# Changes to a nanobody against a Parabacteroides RelE/ParE family toxin

Target, a type II toxin-antitoxin system RelE/ParE family toxin from Parabacteroides: MVTHLDWSAKARRNLNQIFVYYKKKSGQAAVRLFNKILDEAETLLIFPEAGKIEPLGEDMQICYRSLVIEKHFKLIYYSKNDAIRIVAIWDCRRNPSSFKQFVGK

Starting binder, a 116-residue nanobody (VHH): QVQLVESGGGLVQPRGSLRLSCAASGFPVSSAVMSWYRQAPGKEREMVSTILRANGLTNYSDSVKGRFTISRDNAKNTVYLHMNSLKPEDTAVYYCNAKNLYINPWGQGTQVTVSS

Computed backbone of the complex, before any changes:
């Protein structure tokens, strides 16, 4: 049974950056997106394999999974023991070649 | 200052029922994933049940599924664990936990004893 979400410092920064960016356009939209990201992440407590195995990370040592949120954001995560570690929120519009460096250390 | 206070534990006969309460202060229970854990003597703490923040989805360990129900009352800022069909193996200290991006408080626990 998965017991908790473990948000990395990078994922927390990504979430904050997304919020700040969208707040410039609409405070309401920023709040809605922020809560949507949290709600989608929480479903992993019940459905830990809801995200597909991330193709851009298939040759990495950790088996990363991703959930697509709002068309072009991916919540990047993996299972460790009884936790889900959320490592990053990745914008799919970025160059795919930067993926490993972005989700790595 | 965030705080969780459990109550409602006690001595109960097998097949009996009990309702535990977890009163929260310093934050809304709707802002966190709320969970019940238990720890029996000589055993590791285990998750019993959880209720998700926004959509209210719930999950249960296999050992309590169908017998226990978690619920949330936002107006009272309280989470409940309704325990039915109690068994001696349910004897434990029950702990409430809340978790979000900023907080991870635990209550001090409430003892549930199911006697034969």
């Amino acid at each position: 049974m998965v017991t908790h979400l473990d948000w990395s410092a990078k994922a927390r920064r990504n979430l904050n950056q997304i919020f700040v960016y969208y707040k410039k356009k609409s405070g309401q939209a920023a709040v809605r997106l922020f809560n949507k990201i949290l709600d989608e992440a929480e479903t992993l407590l019940i459905f830990p394999e809801a995200g597909k195995i991330e193709p851009l990370g298939e040759d990495m040592q950790i088996c990363y999974r991703s959930l697509v949120i709002e068309k072009h954001f991916k919540l990047i995560y993996y299972s460790k023991n009884d936790a889900i570690r959320i490592v990053a929120i990745w914008d799919c519009r970025r160059n795919p070649s930067s993926f490993k460096q972005f989700v790595g250390k | 200052q965030v705080q969780l206070v459990e109550s409602g534990g006690g001595l109960v006969q097998p097949r009996g029922s009990l309702r535990l309460s977890c009163a929260a202060s310093g934050f809304p229970v709707s802002s966190a994933v709320m969970s019940w854990y238990r720890q029996a003597p000589g055993k590791e703490r285990e998750m019993v049940s959880t209720i998700l923040r926004a959509n209210g989805l719930t999950n249960y360990s296999d050992s309590v599924k169908g017998r226990f129900t978690i619920s949330r009352d936002n107006a009272k800022n309280t989470v409940y664990l309704h325990m039915n069909s109690l068994k001696p193996e349910d004897t434990a200290v029950y702990y409430c936990n809340a978790k979000n991006l900023y907080i991870n408080p635990w209550g001090q626990g409430t003892q549930v004893t199911v006697s034969s």

The site on the toxin comprised an N-terminal loop (M1 to T3), strand residues H4, L5 and W7, and helical residues including R12, F34, L38, D39, E42, L45 and I46. The starting nanobody met it through V33 in CDR1, framework residue M47, and side chains from CDR2 and CDR3. Numbering runs sequentially along each chain rather than by an antibody scheme.

All structures and binding outcomes here were predicted by computation, and none was measured.

## Step 1: N55G and N104D

Changing the binder's N55 in CDR2 and N104 in CDR3 was predicted to strengthen binding. N55 had only grazed target T43, and neither G55 nor either residue at 104 held a steady contact. The contacts did not explain the gain, though glycine may have eased a turn in the loop. This variant became the current lead.

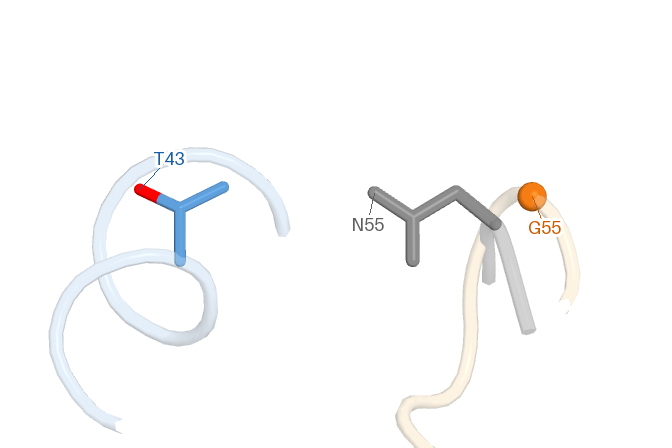
N55G beside target T43, with the old side chain gray, the new one orange and target residues blue. Only one of the repeated predictions is pictured each time, with dashes for its possible hydrogen bonds; the discussion ignores those that don't recur across predictions.

## Step 2: L52I and R53Q

This CDR2 pair was predicted to bind far worse and was dropped. Binder L52 had rested against target E42, L45 and I46. R53 had formed salt bridges with D39 and E42, a backbone hydrogen bond to E42, and a contact with L38. The variant could not be placed reliably. Losing a positive charge beside acidic residues was a plausible cause, but isoleucine's different branching could also have contributed.

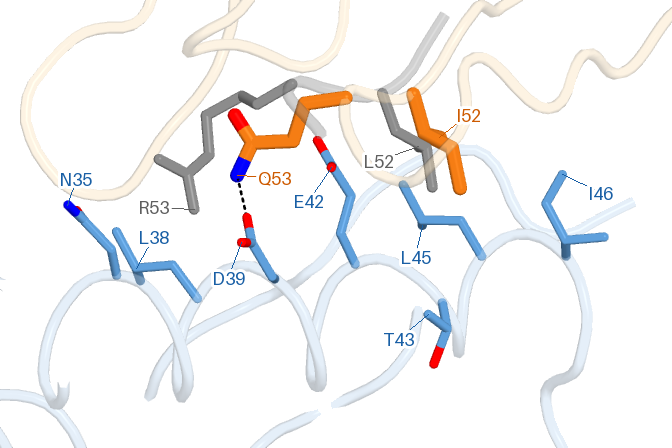
R53Q and L52I near target L38, D39, E42, L45 and I46.

## Step 3: N59D

On its own, N59D in CDR2 was predicted to weaken binding severely, so N59 stayed. The asparagine had lain against target M1, whereas the aspartate variant had no dependable bound structure. The side chains are similar in size, which suggested that a negative charge was unwelcome beside this nonpolar part of the toxin.

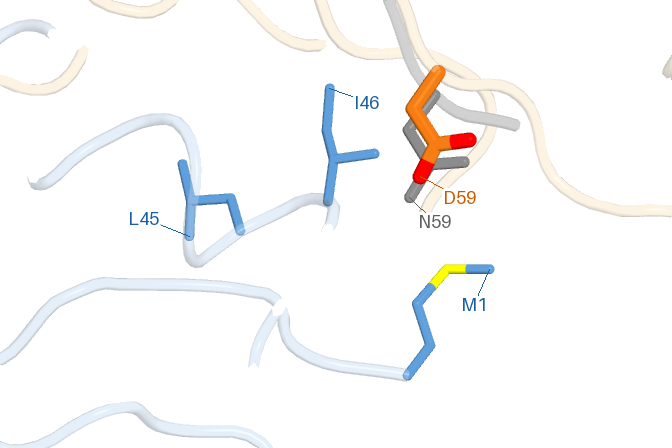
N59D near target M1, L45 and I46.

## Step 4: A54Q

With A54Q in CDR2, the nanobody was predicted to bind better. Alanine had simply touched target D39. Glutamine kept that contact and added a hydrogen bond to the D39 backbone, a likely benefit of its longer reach and polar amide. Q54 joined the current lead.

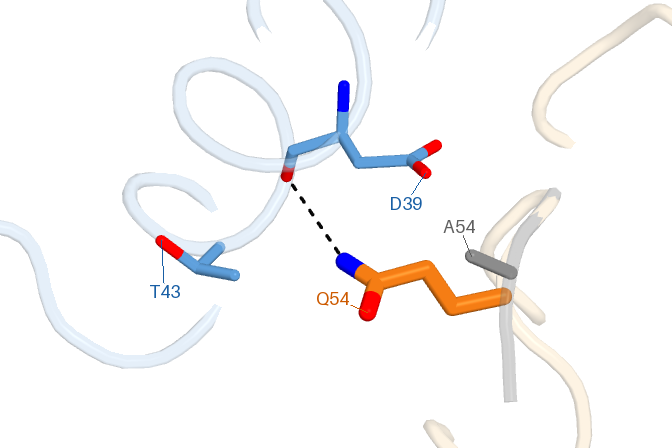
A54Q beside target D39 and T43.

## Step 5: L52T and K99R

Predicted binding was about the same after L52T in CDR2 and K99R in CDR3. The smaller T52 kept target E42 but lost L45 and I46, while binder L57 and N59 picked up contacts with I46. R99 stayed against target H4 and added a hydrogen bond to the L5 backbone. These gains and losses may have balanced, and neither change was kept.

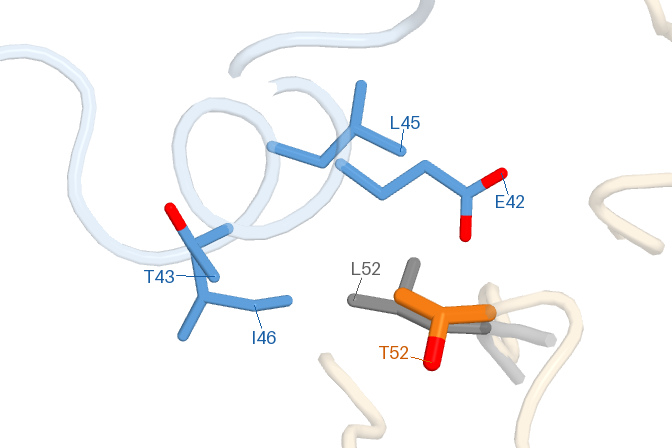
L52T near target E42, L45 and I46.

## Step 6: T50L, L52T and Y102F

These changes, two in CDR2 and one in CDR3, were together predicted to strengthen binding. Binder T50 had made no lasting contact, but L50 reached target M1 and L45. T52 again touched only E42, and binder N59 gained I46. Y102 had brushed target F34, while F102 had no steady partner.

Leucine at 50 plausibly covered the hydrophobic surface that shortening residue 52 had exposed, although its effect was not isolated. All three changes entered the current lead.

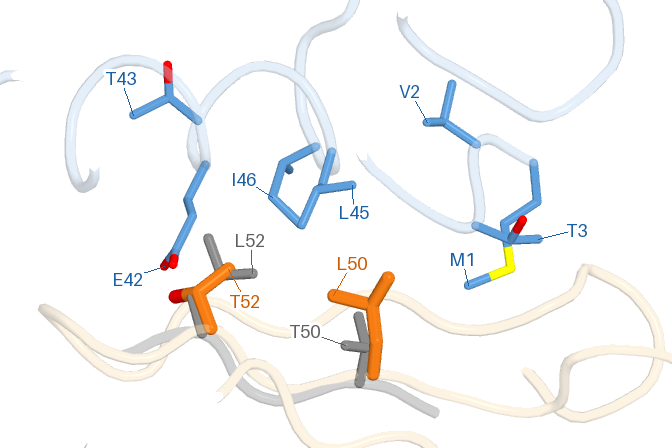
L52T and T50L near target M1, E42, L45 and I46.

## Step 7: L50T, Q54A and L57R

This CDR2 combination was predicted to bind much worse. In the current lead, L50 contacted target M1 and L45, Q54 contacted D39, and L57 lay against I46. No trustworthy pose emerged for the variant, which was discarded. Shrinking residue 50 and placing a charge beside I46 could each have disturbed hydrophobic packing.

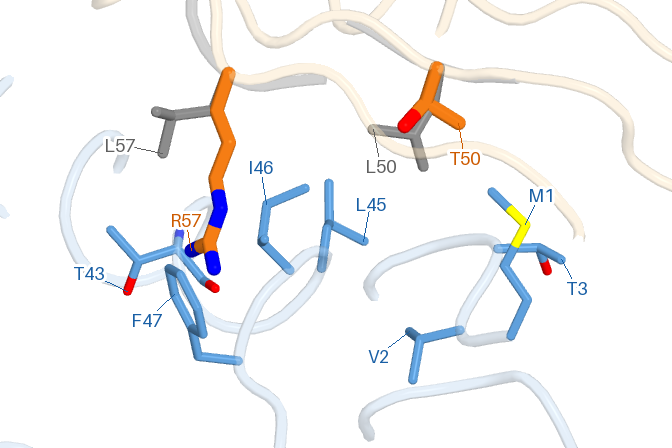
L50T and L57R, laid onto the earlier design's pose, near target M1, L45 and I46.

## Step 8: L50Y, R53Y and L57D

A large loss of binding was predicted for these CDR2 changes, and none was retained. The variant's position on the toxin was uncertain, so only the old contacts offered clues. Tyrosine may have crowded target M1 and L45 at position 50, and it could not supply R53's salt bridges to D39 and E42. Aspartate at 57 also introduced a charge where leucine had met I46.

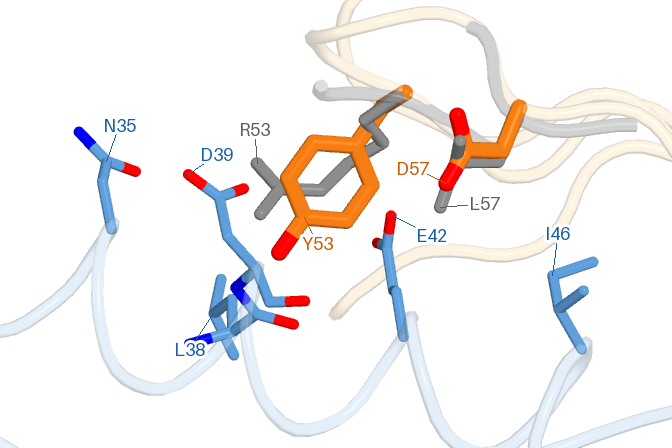
R53Y and L57D, laid onto the earlier design's pose, near target D39, E42 and I46.

## Step 9: K99R

Tried alone, K99R left predicted binding essentially unchanged. Both long, basic side chains rested against target H4, and the hydrogen bond to L5 from step 5 did not recur. This CDR3 position appeared to accept either residue, and the current lead kept K99.

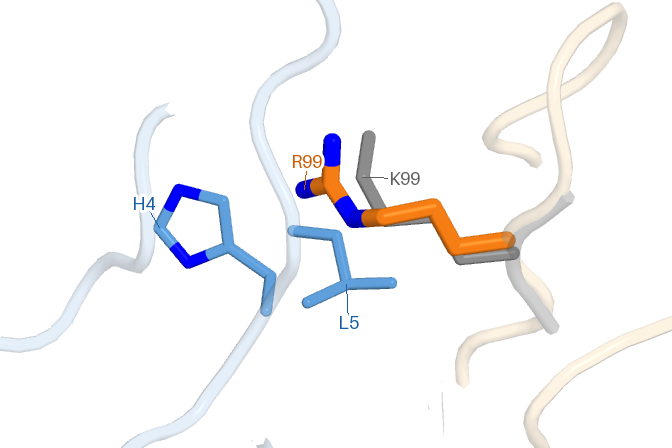
K99R beside target H4 and L5.

## Step 10: T52S and L57Q

T52S with L57Q was predicted to weaken binding greatly. Serine, lacking threonine's methyl group, made only a faint contact with target E42. Glutamine still reached I46 but offered it a more polar partner, and binder L50 lost L45. The pair seemed to loosen CDR2's packing against the helix and was set aside.

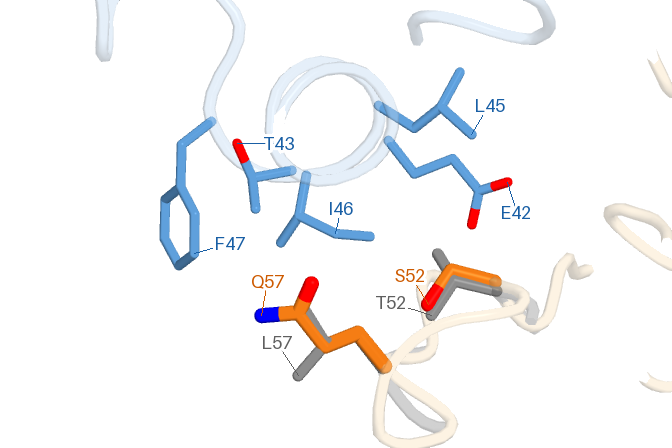
L57Q and T52S near target E42, L45 and I46.

## Step 11: T52L and Q54A

Restoring the starting residues at 52 and 54 made little difference to predicted binding. L52 regained target L45 and I46, but binder L50 lost L45 and R53 lost its backbone hydrogen bond to E42. A54 touched D39, as Q54 had. The leucines at 50 and 52 appeared to be alternative ways of covering L45, with little gained from having both. The current lead stood.

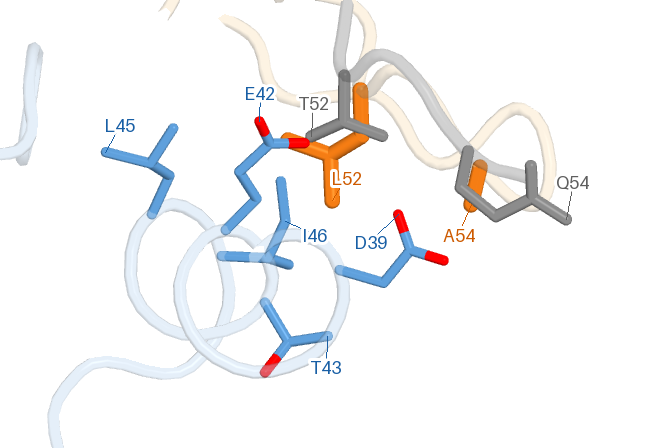
T52L and Q54A near target D39, E42, L45 and I46.

## Step 12: L50K and L101T

The nanobody carrying L50K and L101T was predicted to bind far worse. In CDR3, L101 had nestled against target W7, F34 and L38, with a backbone hydrogen bond to R12. Threonine offered that patch less nonpolar surface, while lysine at 50 brought a charge toward M1 and L45. Without a reliable model of the complex, neither could be singled out, and both were dropped.

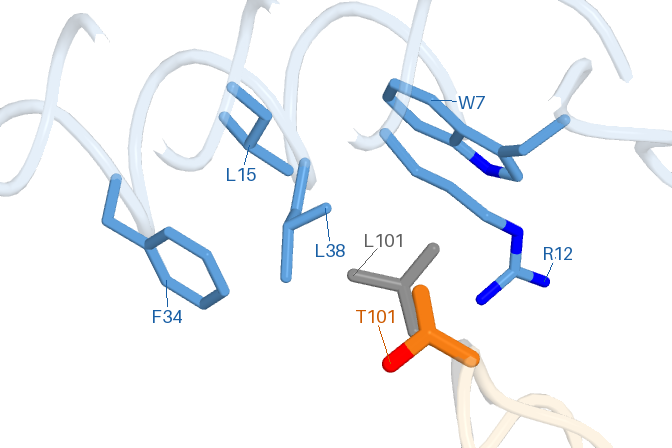
L101T, laid onto the earlier design's pose, near target W7, R12, F34 and L38.

## Step 13: L50I, Q54H and N59W

This CDR2 set was predicted to weaken binding sharply and was not carried forward. It gave no convincing bound arrangement. Isoleucine branches closer to the backbone than leucine and may have fitted target M1 and L45 poorly. Tryptophan may have been too bulky for N59's place against M1 and I46, and the effect of histidine near D39 was unknown.

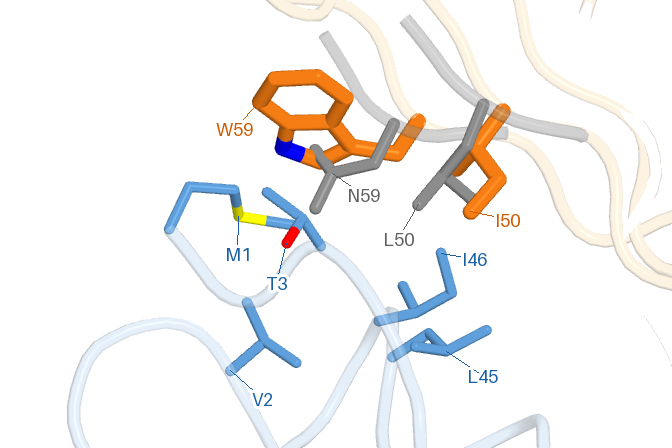
L50I and N59W near target M1, L45 and I46.

## Step 14: L50T and Q54A

Reverting positions 50 and 54 was predicted to make binding much worse. T50 lost target L45 and scarcely reached M1, while A54 kept the D39 contact. Because Q54A had been tolerated alongside T52L in step 11, the loss of L50 was the likelier cause. With threonine at both 50 and 52, there was no leucine to cover L45. The current lead was retained.

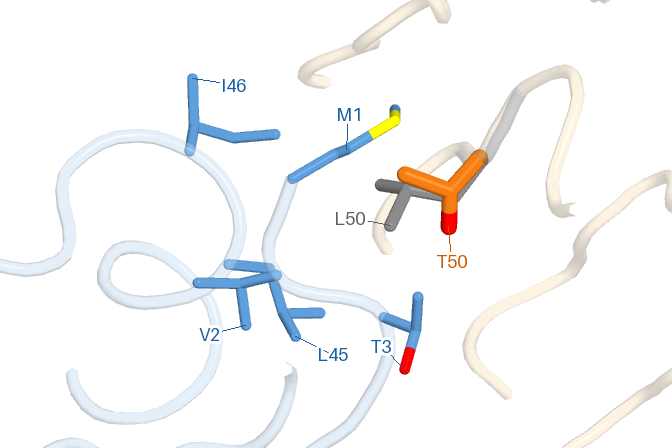
L50T near target M1, T3 and L45.

## Step 15: R53L, L57W and T58A

These CDR2 changes were predicted to bind far less well and were discarded. L53 preserved the packing and backbone hydrogen bond with target E42, but lost L38 and the salt bridges to D39 and E42. W57 extended from I46 to F47, and A58, like T58, only skimmed I46. The added aromatic contact probably could not make up for the missing charge pairing.

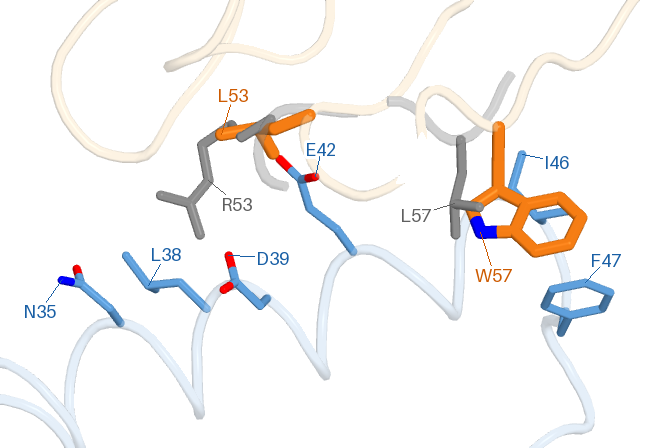
R53L and L57W near target D39, E42, I46 and F47.

## Step 16: R53L and L101Y

Pairing R53L with L101Y was also predicted to weaken binding substantially. L53 retained only its packing against target E42. Y101 kept W7, F34 and L38 and added packing with R12 and L15, but lost the backbone hydrogen bond to R12. Binder T52 gained I46 and F102 gained F34, while L50 lost L45.

The loss of R53 again seemed to outweigh broader packing, leaving tyrosine's own effect unresolved. Neither change was kept.

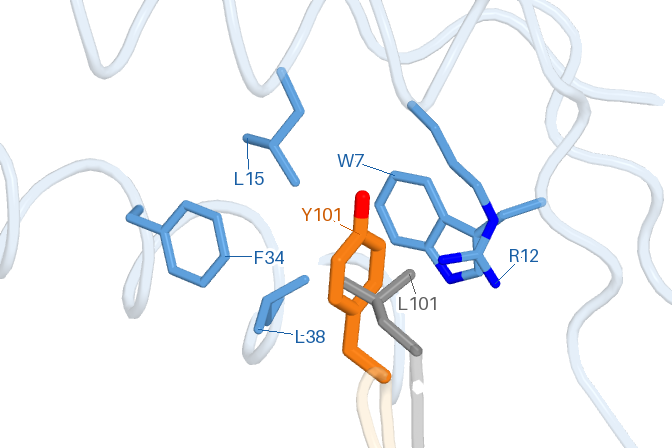
L101Y among target W7, R12, L15, F34 and L38.

## Step 17: L50M and L57K

With L50M and L57K, the nanobody was predicted to bind worse. M50 held target L45 but exchanged M1 for T3. K57 still lay against I46, which binder T52 now touched too. Flexible methionine and charged lysine may have preserved the hydrophobic packing only in part, and the current lead remained in place.

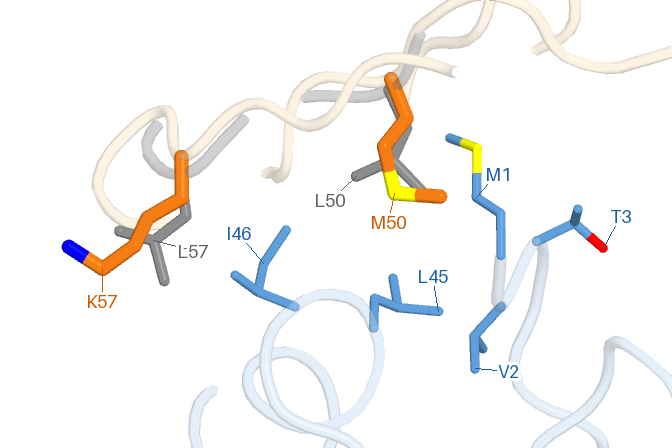
L50M and L57K near target M1, T3, L45 and I46.

## The best design and what the target wants

The best design came from step 6 and carried T50L, L52T, A54Q, N55G, Y102F and N104D. It was predicted to bind far better than the starting nanobody, with a confidently modelled interface.

Final sequence: QVQLVESGGGLVQPRGSLRLSCAASGFPVSSAVMSWYRQAPGKEREMVSLITRQGGLTNYSDSVKGRFTISRDNAKNTVYLHMNSLKPEDTAVYYCNAKNLFIDPWGQGTQVTVSS

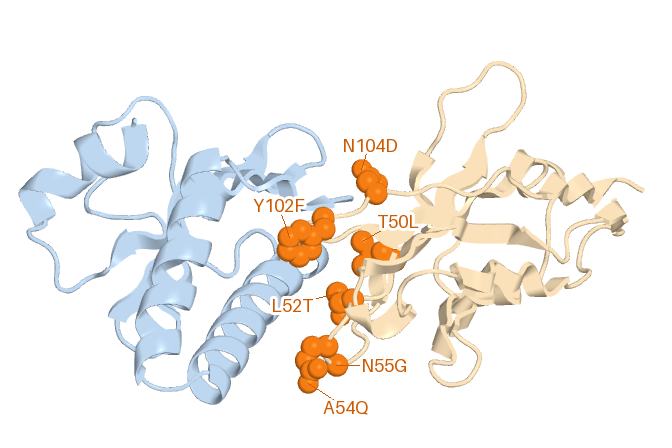
The final complex, with the target pale blue, the binder pale orange and side chains that differ from the start as orange spheres.

The predictions favored hydrophobic cover for target M1, L45 and I46. Binder L50 supplied it at M1 and L45, with L57 and neutral N59 against I46. Given L50, position 52 accepted threonine or leucine. Binder V33 and M47, never varied, met target E42 and L45, and M1 and T3, respectively.

At target D39 and E42, the predictions favored the positive charge of binder R53. Every variant that replaced it fared far worse, although each carried other changes. Neighboring Q54 helped when introduced, but its hydrogen bond was absent from the final model. In CDR3, L101 provided a nonpolar side chain for target W7, F34 and L38 and a backbone hydrogen bond to R12, while either lysine or arginine at 99 suited H4.

The clearest single change to avoid was aspartate at 59. Evidence from combined changes also argued against removing R53, shortening both 50 and 52 to threonine, and putting polar or charged residues in place of L50, L57 or L101.